A methionine sits among the aspartates and glutamates of a helical stretch of the target, a putative quinol monooxygenase from Streptomyces, making a hydrophobic spot on an acidic surface.

Target sequence: MSVYVTTELKTRPEHTEQAVNKLREALPESLDHDGCEAIHLRRDQDDPTHIVSFTQWASRRDYENYLKWRTETGFMDEMDELFTDPQSITYFDTITGTTR

Starting antibody Fv: VH: QVQLVQSGAEVKKPGASVKVSCKASGYTGLFTYDHWVRQAPGQGLEWMGRIVNILGVIKYAPRLQDRVTMTRDTSTSTVYMELSSLRSEDTAVYYCARYIFGGRIEYWGQGTTVTVSS VL: DVVMTQSPLSLPVTLGQPASISCKSSQSLLNSNGFNDLHWFQQRPGQSPRRLIYKESGRISGVPDRFSGSGSGTDFTLKISRVEAEDVGVYYCMQNINGTGTFGQGTRLEIK

The two are predicted to dock like this:
């Protein structure tokens, strides 16, 4: 059963668009990583510096392998310079869902 | 707030190994880089390597990669640096440091003196 | 390997006067985000090191604003606008452009 992972980020105001562009450019490669099922990058309507990545993975281990890969390639270090707050990562099981 | 407390001083013979510990207290579980830096007597700083605490992903200084091993124990919030095949030139103070992703926050341990002598 | 060269290696300064420390790298430290992977550290006598400047010009939390970093590519400078007694110590630049670190030789700052 898929695992849902959110990553909450707070950009430096002067680097918000740079951070968004960097994340956007990384999405195709992230989606191609083993076990990645979906990625949605969203901005808080009330705080344009608050960016949240909503992702869906085949397993938590698949996400952790992805994060290891991003750390090993230096991507996490590059993103760190654009943020003001520690990154927050949360893992979810699905209780239920409905769509129209 | 993080505090980093390192293990005590060590005296070793050439050819032995040493394992230095660095225990984090206070707020833990963040995405952090834990670095090891050493300083020989009267010398400058030498970067040895780093570990991404939550993931266990490591990079070593190329000069040391054949002799250094870094590990972690997440249950005790402790990181370790082990240096094998010790030589007299490995005599140094060994420091751990923790850089916290986001916020530009960094903490340092008190240092551990390792002396390698015949 | 990236070689980091600091100058001067010894810097006597009169209390209250400015100080400037240079750091050169053997290759560009400009990363793909447009930031320089160059950091400055301070080690006071008998103490552990601490980072002062992150990524060329960003001050670490708690570092006084009299410390500033500048430069780009291969040439970098740490400035202290008004040297205070507590600034005595050794200053190091460090690069990590490829994920592994290298320190400069250090610059010893002393009060005349």
């Amino acid at each position: 059963m898929s695992v849902y992972v959110t990553t909450e980020l707070k950009t430096r105001p002067e680097h918000t668009e740079q951070a968004v562009n960097k994340l956007r450019e990384a999405l195709p490669e992230s989606l191609d990583h083993d076990g990645c099922e979906a990625i949605h990058l969203r901005r808080d309507q009330d705080d344009p510096t608050h960016i949240v990545s909503f992702t869906q993975w085949a397993s938590r281990r698949d996400y952790e392998n992805y994060l290891k890969w991003r750390t090993e390639t230096g991507f996490m270090d590059e993103m760190d310079e654009l943020f003001t707050d520690p990154q927050s990562i949360t893992y979810f099981d699905t209780i239920t869902g409905t769509t129209r | 707030q993080v505090q980093l407390v390192q293990s005590g001083a060590e005296v070793k013979k050439p050819g032995a190994s040493v394992k230095v510990s660095c225990k984090a207290s206070g707020y833990t579980g963040l995405f952090t880089y834990d670095h090891w830096v050493r300083q020989a007597p009267g010398q400058g700083l030498e970067w040895m390597g780093r570990i991404v605490n939550i993931l266990g992903v490591i990079k070593y200084a190329p000069r040391l990669q054949d002799r250094v091993t870094m590990t972690r124990d997440t249950s005790t919030s402790t990181v370790y640096m082990e240096l094998s095949s010790l030589r007299s030139e490995d005599t140094a103070v060994y420091y751990c440091a923790r850089y916290i992703f986001g916020g530009r926050i960094e903490y340092w341990g008190q240092g551990t003196t390792v002396t390698v002598s015949s | 390997d990236v070689v980091m060269t600091q100058s001067p290696l010894s810097l006597p300064v009169t209390l209250g006067q400015p100080a400037s420390i240079s750091c050169k790298s053997s290759q560009s430290l400009l990363n793909s985000n447009g930031f320089n992977d160059l950091h400055w550290f301070q080690q006071r006598p008998g103490q552990s090191p601490r980072r002062l400047i992150y990524k060329e010009s960003g001050r670490i939390s708690g570092v006084p604003d009299r410390f500033s970093g500048s430069g780009s590519g291969t040439d970098f400078t740490l400035k202290i606008s008004r040297v205070e007694a507590e600034d005595v110590g050794v200053y190091y630049c460090m690069q990590n452009i490829n994920g592994t670190g290298t320190f400069g030789q250090g610059t010893r700052l002393e009060i005349k």

All structures and outcomes here are computed, and none has been checked by experiment. Heavy- and light-chain residues carry the prefixes H: and L:, target residues have no prefix, and numbering runs sequentially along each chain.

At the start, the heavy chain covers that methionine, M76, along with L67, T71 and P86, and makes polar contacts with D77 and D80. The light chain gathers around K22, E78 and E81. Each mutant is made from the running best and compared with it.

What does H:F31W do in CDR-H1?

Prediction: The modelled interface improves, and the mutation is carried forward. Phenylalanine touches only M76. Tryptophan keeps that contact, reaches L67, P86 and Q87, and hydrogen-bonds to the Q87 backbone. Its larger ring seems to span the hydrophobic surface between helix and loop.

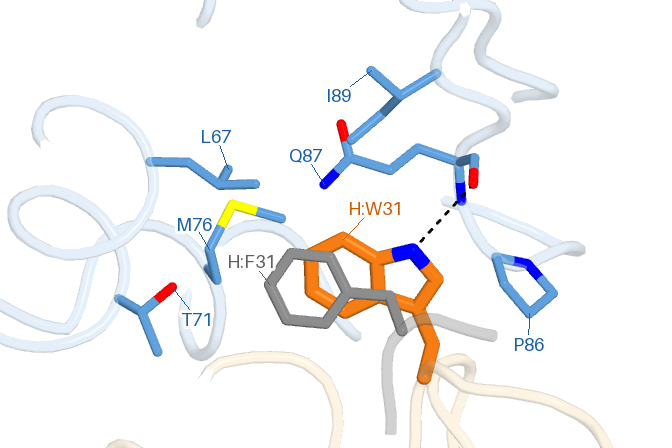
H:F31W near L67, M76, P86 and Q87, with the old side chain gray, the new one orange and target residues blue. These views use one predicted model apiece and draw its polar contacts as dashes; the description keeps to bonds found in a majority of the models.

How does H:R50T, in CDR-H2, fare?

Prediction: The modelled interface deteriorates, so arginine stays. It forms a salt bridge with D77, whereas the short, neutral threonine makes no lasting contact. H:V57 also loses its packing against T71 and E72, and L:N33 a hydrogen bond to E81, suggesting that the bridge steadies the wider interface.

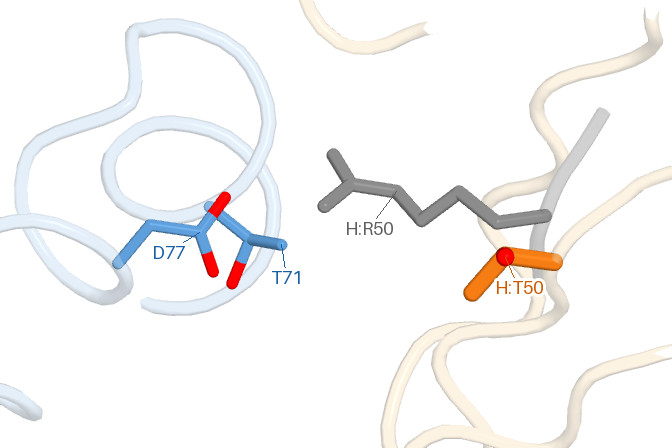
H:R50T beside T71 and D77.

What follows from H:W31N in CDR-H1?

Prediction: This mutant's modelled interface deteriorates, and tryptophan is retained. Asparagine still touches P86 and bonds to the Q87 backbone, but gives up packing against L67, M76 and Q87. New contacts of H:I54 with L67 and H:L55 with E64 do not compensate. Tryptophan's advantage therefore probably lies in its broad surface more than its hydrogen bond.

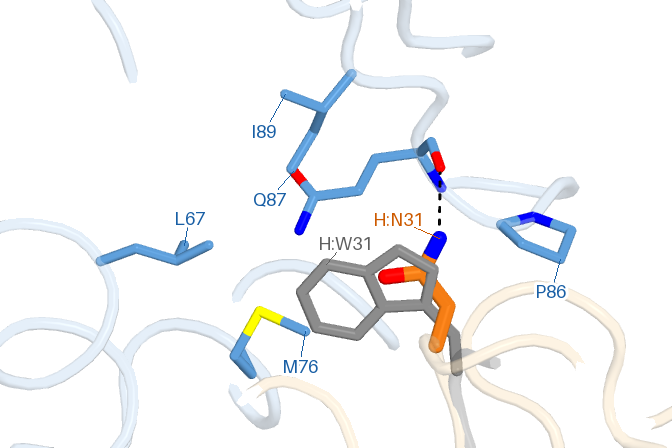
H:W31N with L67, M76, P86 and Q87.

What happens with H:L55N in CDR-H2?

Prediction: The modelled interface improves greatly, making this the running best. Leucine rests against L67 and K68, while asparagine lies against T71 and hydrogen-bonds to it. A compact amide is a natural partner for threonine, and that pairing appears to outweigh the lost packing.

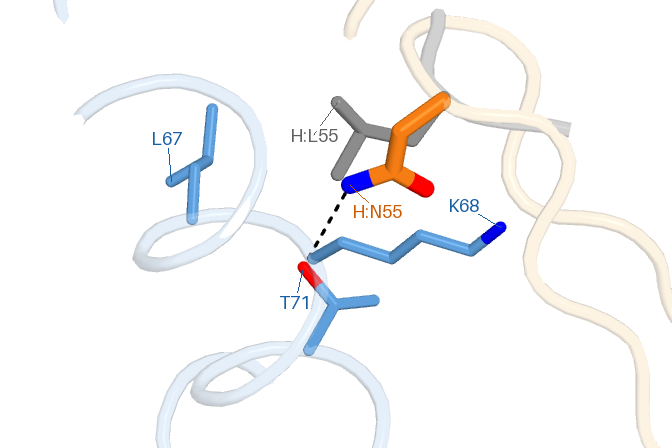
H:L55N beside L67, K68 and T71.

Does L:N96S, in CDR-L3, make a difference?

Prediction: The modelled interface is essentially unchanged, and the mutation is not kept. Neither small polar residue is in steady contact with the target.

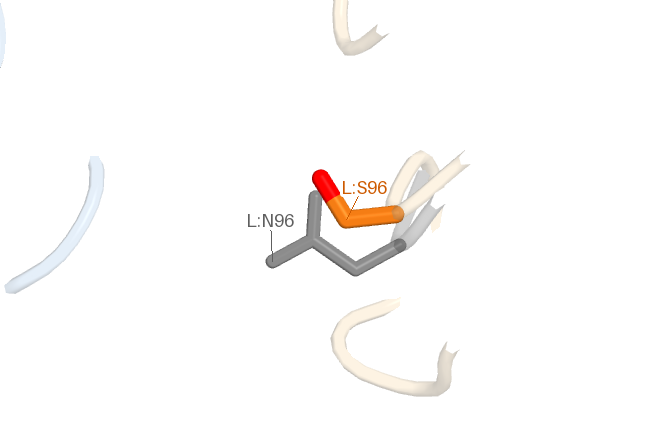
L:N96S, with no target residue near enough to draw.

What is the effect of the framework mutation L:Y54K?

Prediction: The modelled interface holds level, so tyrosine remains. Its hydrogen bond to D80 gives way to lysine's salt bridges with D80 and E81. The charges are complementary, but the cost of stripping water from them may cancel the gain.

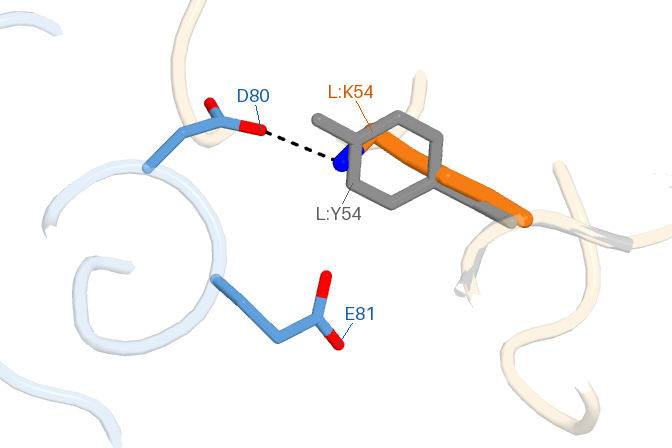
L:Y54K next to D80 and E81.

How does L:S32Y in CDR-L1 compare?

Prediction: Little changes in the quality of the modelled interface, and serine stays. It only grazes K22 and E78, whereas tyrosine lies against both and hydrogen-bonds to E78. These added contacts may be too exposed to matter much.

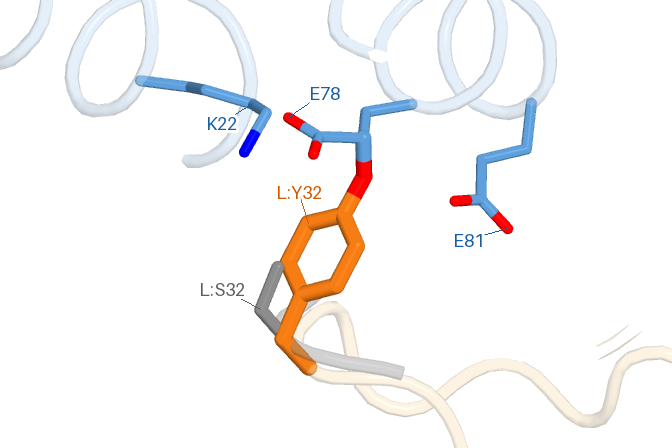
L:S32Y with K22, E78 and E81.

What comes of H:Y33V in CDR-H1?

Prediction: The modelled interface fares about the same, and the running best stands. Tyrosine touches D77 and hydrogen-bonds to it in that design, while valine has no steady partner. Elsewhere, H:G102 exchanges a backbone hydrogen bond to R12 for one to the D85 backbone, and L:N33 and L:Y54 settle against E81, perhaps offsetting the loss.

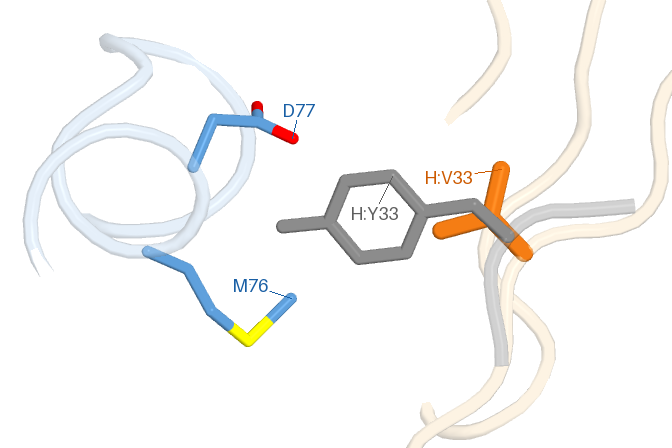
H:Y33V near M76 and D77.

What does L:N33R do in CDR-L1?

Prediction: The modelled interface deteriorates sharply, and the mutant is dropped. Asparagine lies against K22 and hydrogen-bonds to it and to the E78 backbone, while its own backbone bonds to Q18. Arginine replaces this network with packing against E78 and a salt bridge to E81. H:N55 gains contact with K68, but the bridge from H:R50 to D77 breaks. The long side chain probably cannot fit where the short amide does.

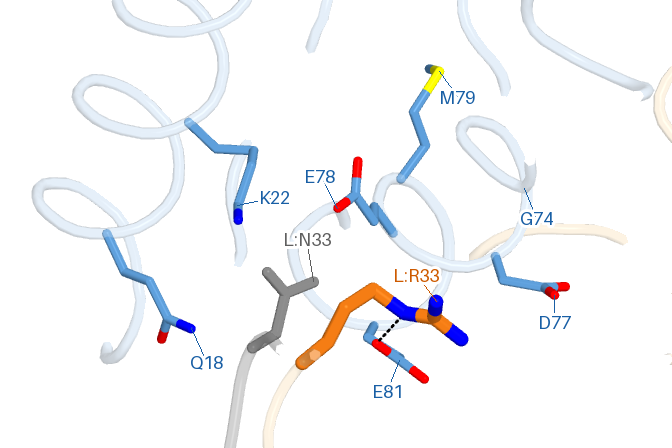
L:N33R among Q18, K22, D77, E78 and E81.

How does CDR-H2 respond to H:N55Y?

Prediction: With tyrosine the modelled interface deteriorates, so asparagine is kept. The ring leans on L67 and K68, as leucine does, and gives up both the packing and the hydrogen bond at T71, which is the likely cost.

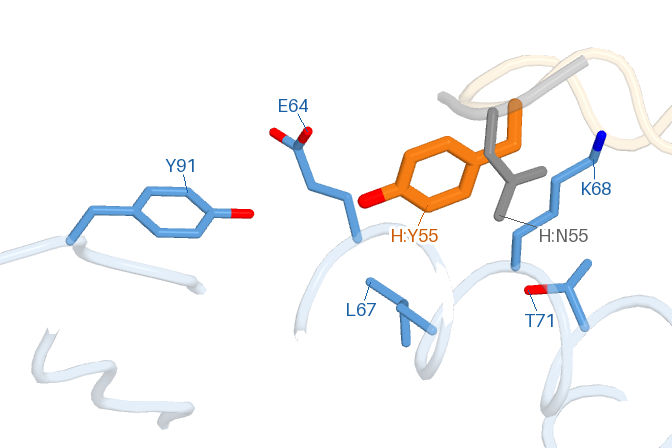
H:N55Y with E64, L67, K68, T71 and Y91.

And H:N55I, at the same position?

Prediction: The modelled interface deteriorates severely, and asparagine again stays. Isoleucine touches L67, K68 and T71, but its side chain cannot form asparagine's hydrogen bond. Leucine, tyrosine and isoleucine all lack that bond and all trail asparagine, so merely touching T71 seems insufficient.

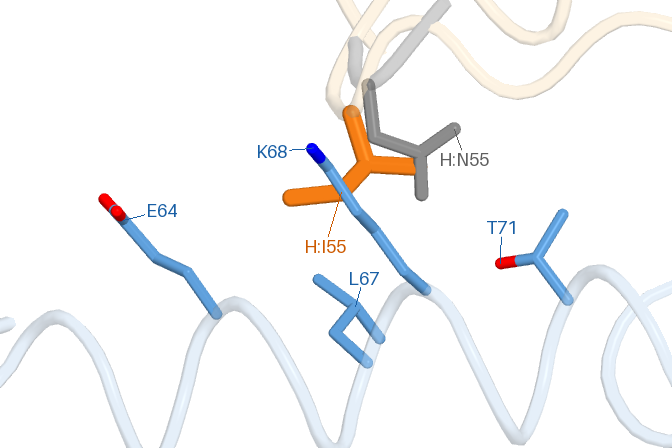
H:N55I beside E64, L67, K68 and T71.

What results from H:R104K in CDR-H3?

Prediction: No clear shift appears in the modelled interface, and arginine remains. It rests against the target's R12 despite their like charges. Lysine loses that packing but still holds a positive charge nearby, so any repulsion presumably persists.

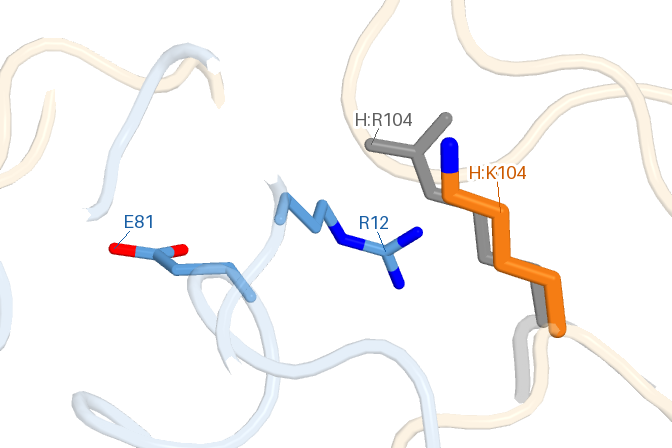
H:R104K near R12 and E81.

Where does L:S32R, in CDR-L1, leave the design?

Prediction: The modelled interface stays about level, and the mutation is set aside. Where serine only brushes K22 and E78, arginine packs against E78 and forms a salt bridge with it, but also approaches the positive K22. Attraction and repulsion may balance, or, as tyrosine suggests, this position may simply matter little.

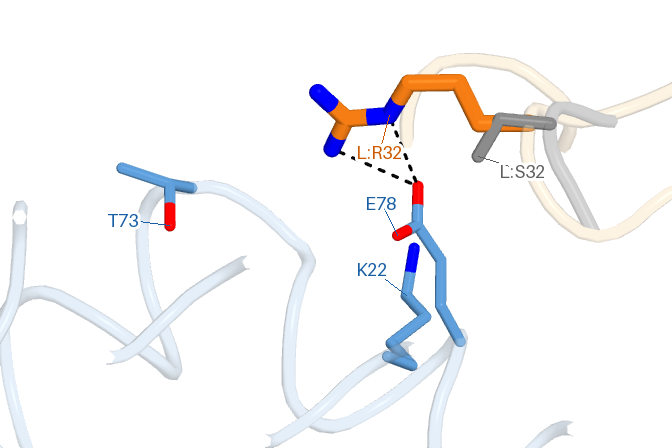
L:S32R with K22, T73 and E78.

What about L:K55R in CDR-L2?

Prediction: The modelled interface neither improves nor deteriorates appreciably, so lysine stays. In the running best it lies against E81. Arginine keeps that contact, adding salt bridges to D80 and E81 and a hydrogen bond to the D77 backbone. The contacts do not explain why this brings no benefit.

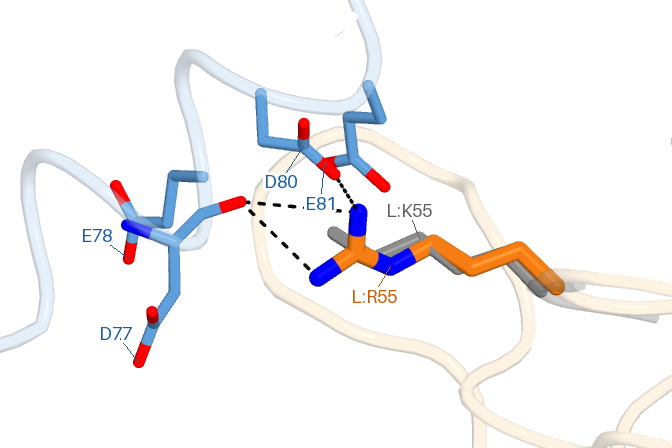
L:K55R beside D77, E78, D80 and E81.

How does L:I60V in CDR-L2 turn out?

Prediction: The modelled interface improves, and this mutant becomes the running best. Neither isoleucine nor valine has a steady contact with the target. Elsewhere, H:I100 gains packing against P86, L:N33 against E81, and H:R104 hydrogen-bonds to the E81 backbone. The smaller side chain may let the loops settle differently, though no direct contact accounts for the result.

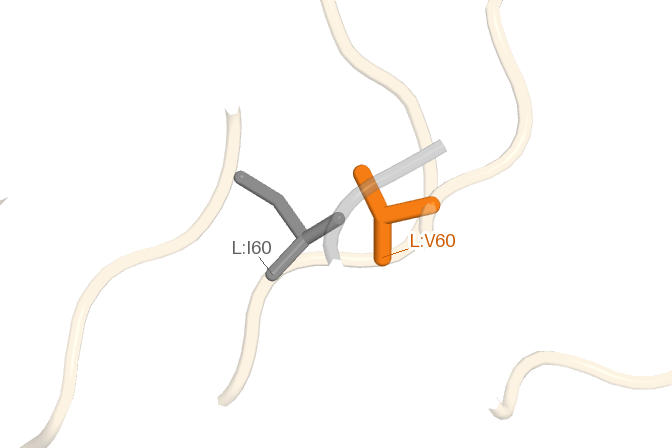
L:I60V, with no target residue close enough to show.

What does H:G102R do in CDR-H3?

Prediction: The modelled interface deteriorates, and glycine is retained. Its backbone hydrogen bonds to R12 and D80 give way to arginine's packing against D85 and P86 and a salt bridge with D85. H:R104 gains a salt bridge to D80 and a hydrogen bond to its backbone, but H:W31 parts from L67, H:R50 from D77 and H:I100 from P86. Making room for a large side chain here appears to disturb the other heavy-chain contacts.

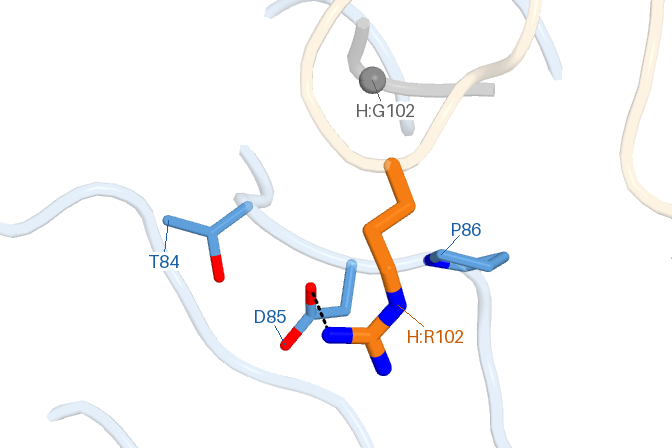
H:G102R near T84, D85 and P86, with the old binder laid onto the new pose.

The best design overall is H:F31W/H:L55N/L:I60V, whose modelled interface is confidently predicted and greatly improved over the start.

Final sequences: VH: QVQLVQSGAEVKKPGASVKVSCKASGYTGLWTYDHWVRQAPGQGLEWMGRIVNINGVIKYAPRLQDRVTMTRDTSTSTVYMELSSLRSEDTAVYYCARYIFGGRIEYWGQGTTVTVSS VL: DVVMTQSPLSLPVTLGQPASISCKSSQSLLNSNGFNDLHWFQQRPGQSPRRLIYKESGRVSGVPDRFSGSGSGTDFTLKISRVEAEDVGVYYCMQNINGTGTFGQGTRLEIK

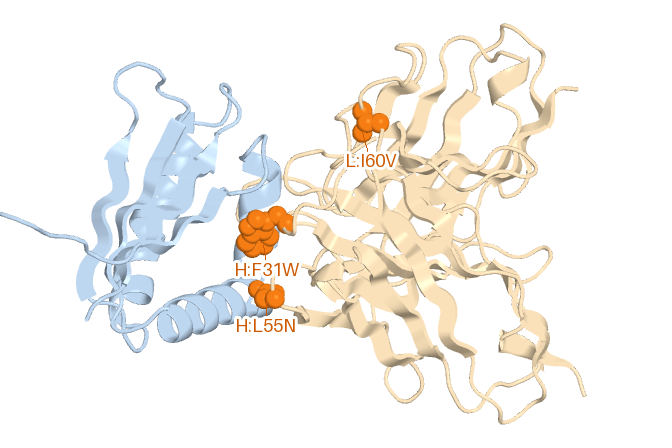
The whole final complex, with the target pale blue, the binder pale orange and side chains that differ from the start as orange spheres.

Against this target, the predictions favor broad aromatic cover of M76 and P86, supplied by H:W31 alongside the unvaried H:F101. Around it they favor well-placed polar groups: a short amide at H:N55 for T71, another at L:N33 for K22 and the E78 backbone, and a long positive side chain at H:R50 for D77. Glycine suits H:102, whose backbone meets R12 and D80, and valine is preferred to isoleucine at L:60, apparently indirectly. H:Y99 bonds to D80, L:N31 bonds to E81, and L:F35 covers H15, E81 and L82, though no mutant tests their importance.

The predictions disfavor a small residue at H:31, hydrophobic or aromatic replacements at H:55, loss of the D77 salt bridge, and arginine at L:33 or H:102. The mutations tried at H:33, H:104, L:32, L:54, L:55 and L:96 make little difference. Although the site is acidic, none of the mutations that add a salt bridge improves the modelled interface, so fit appears to count for more than extra positive charge.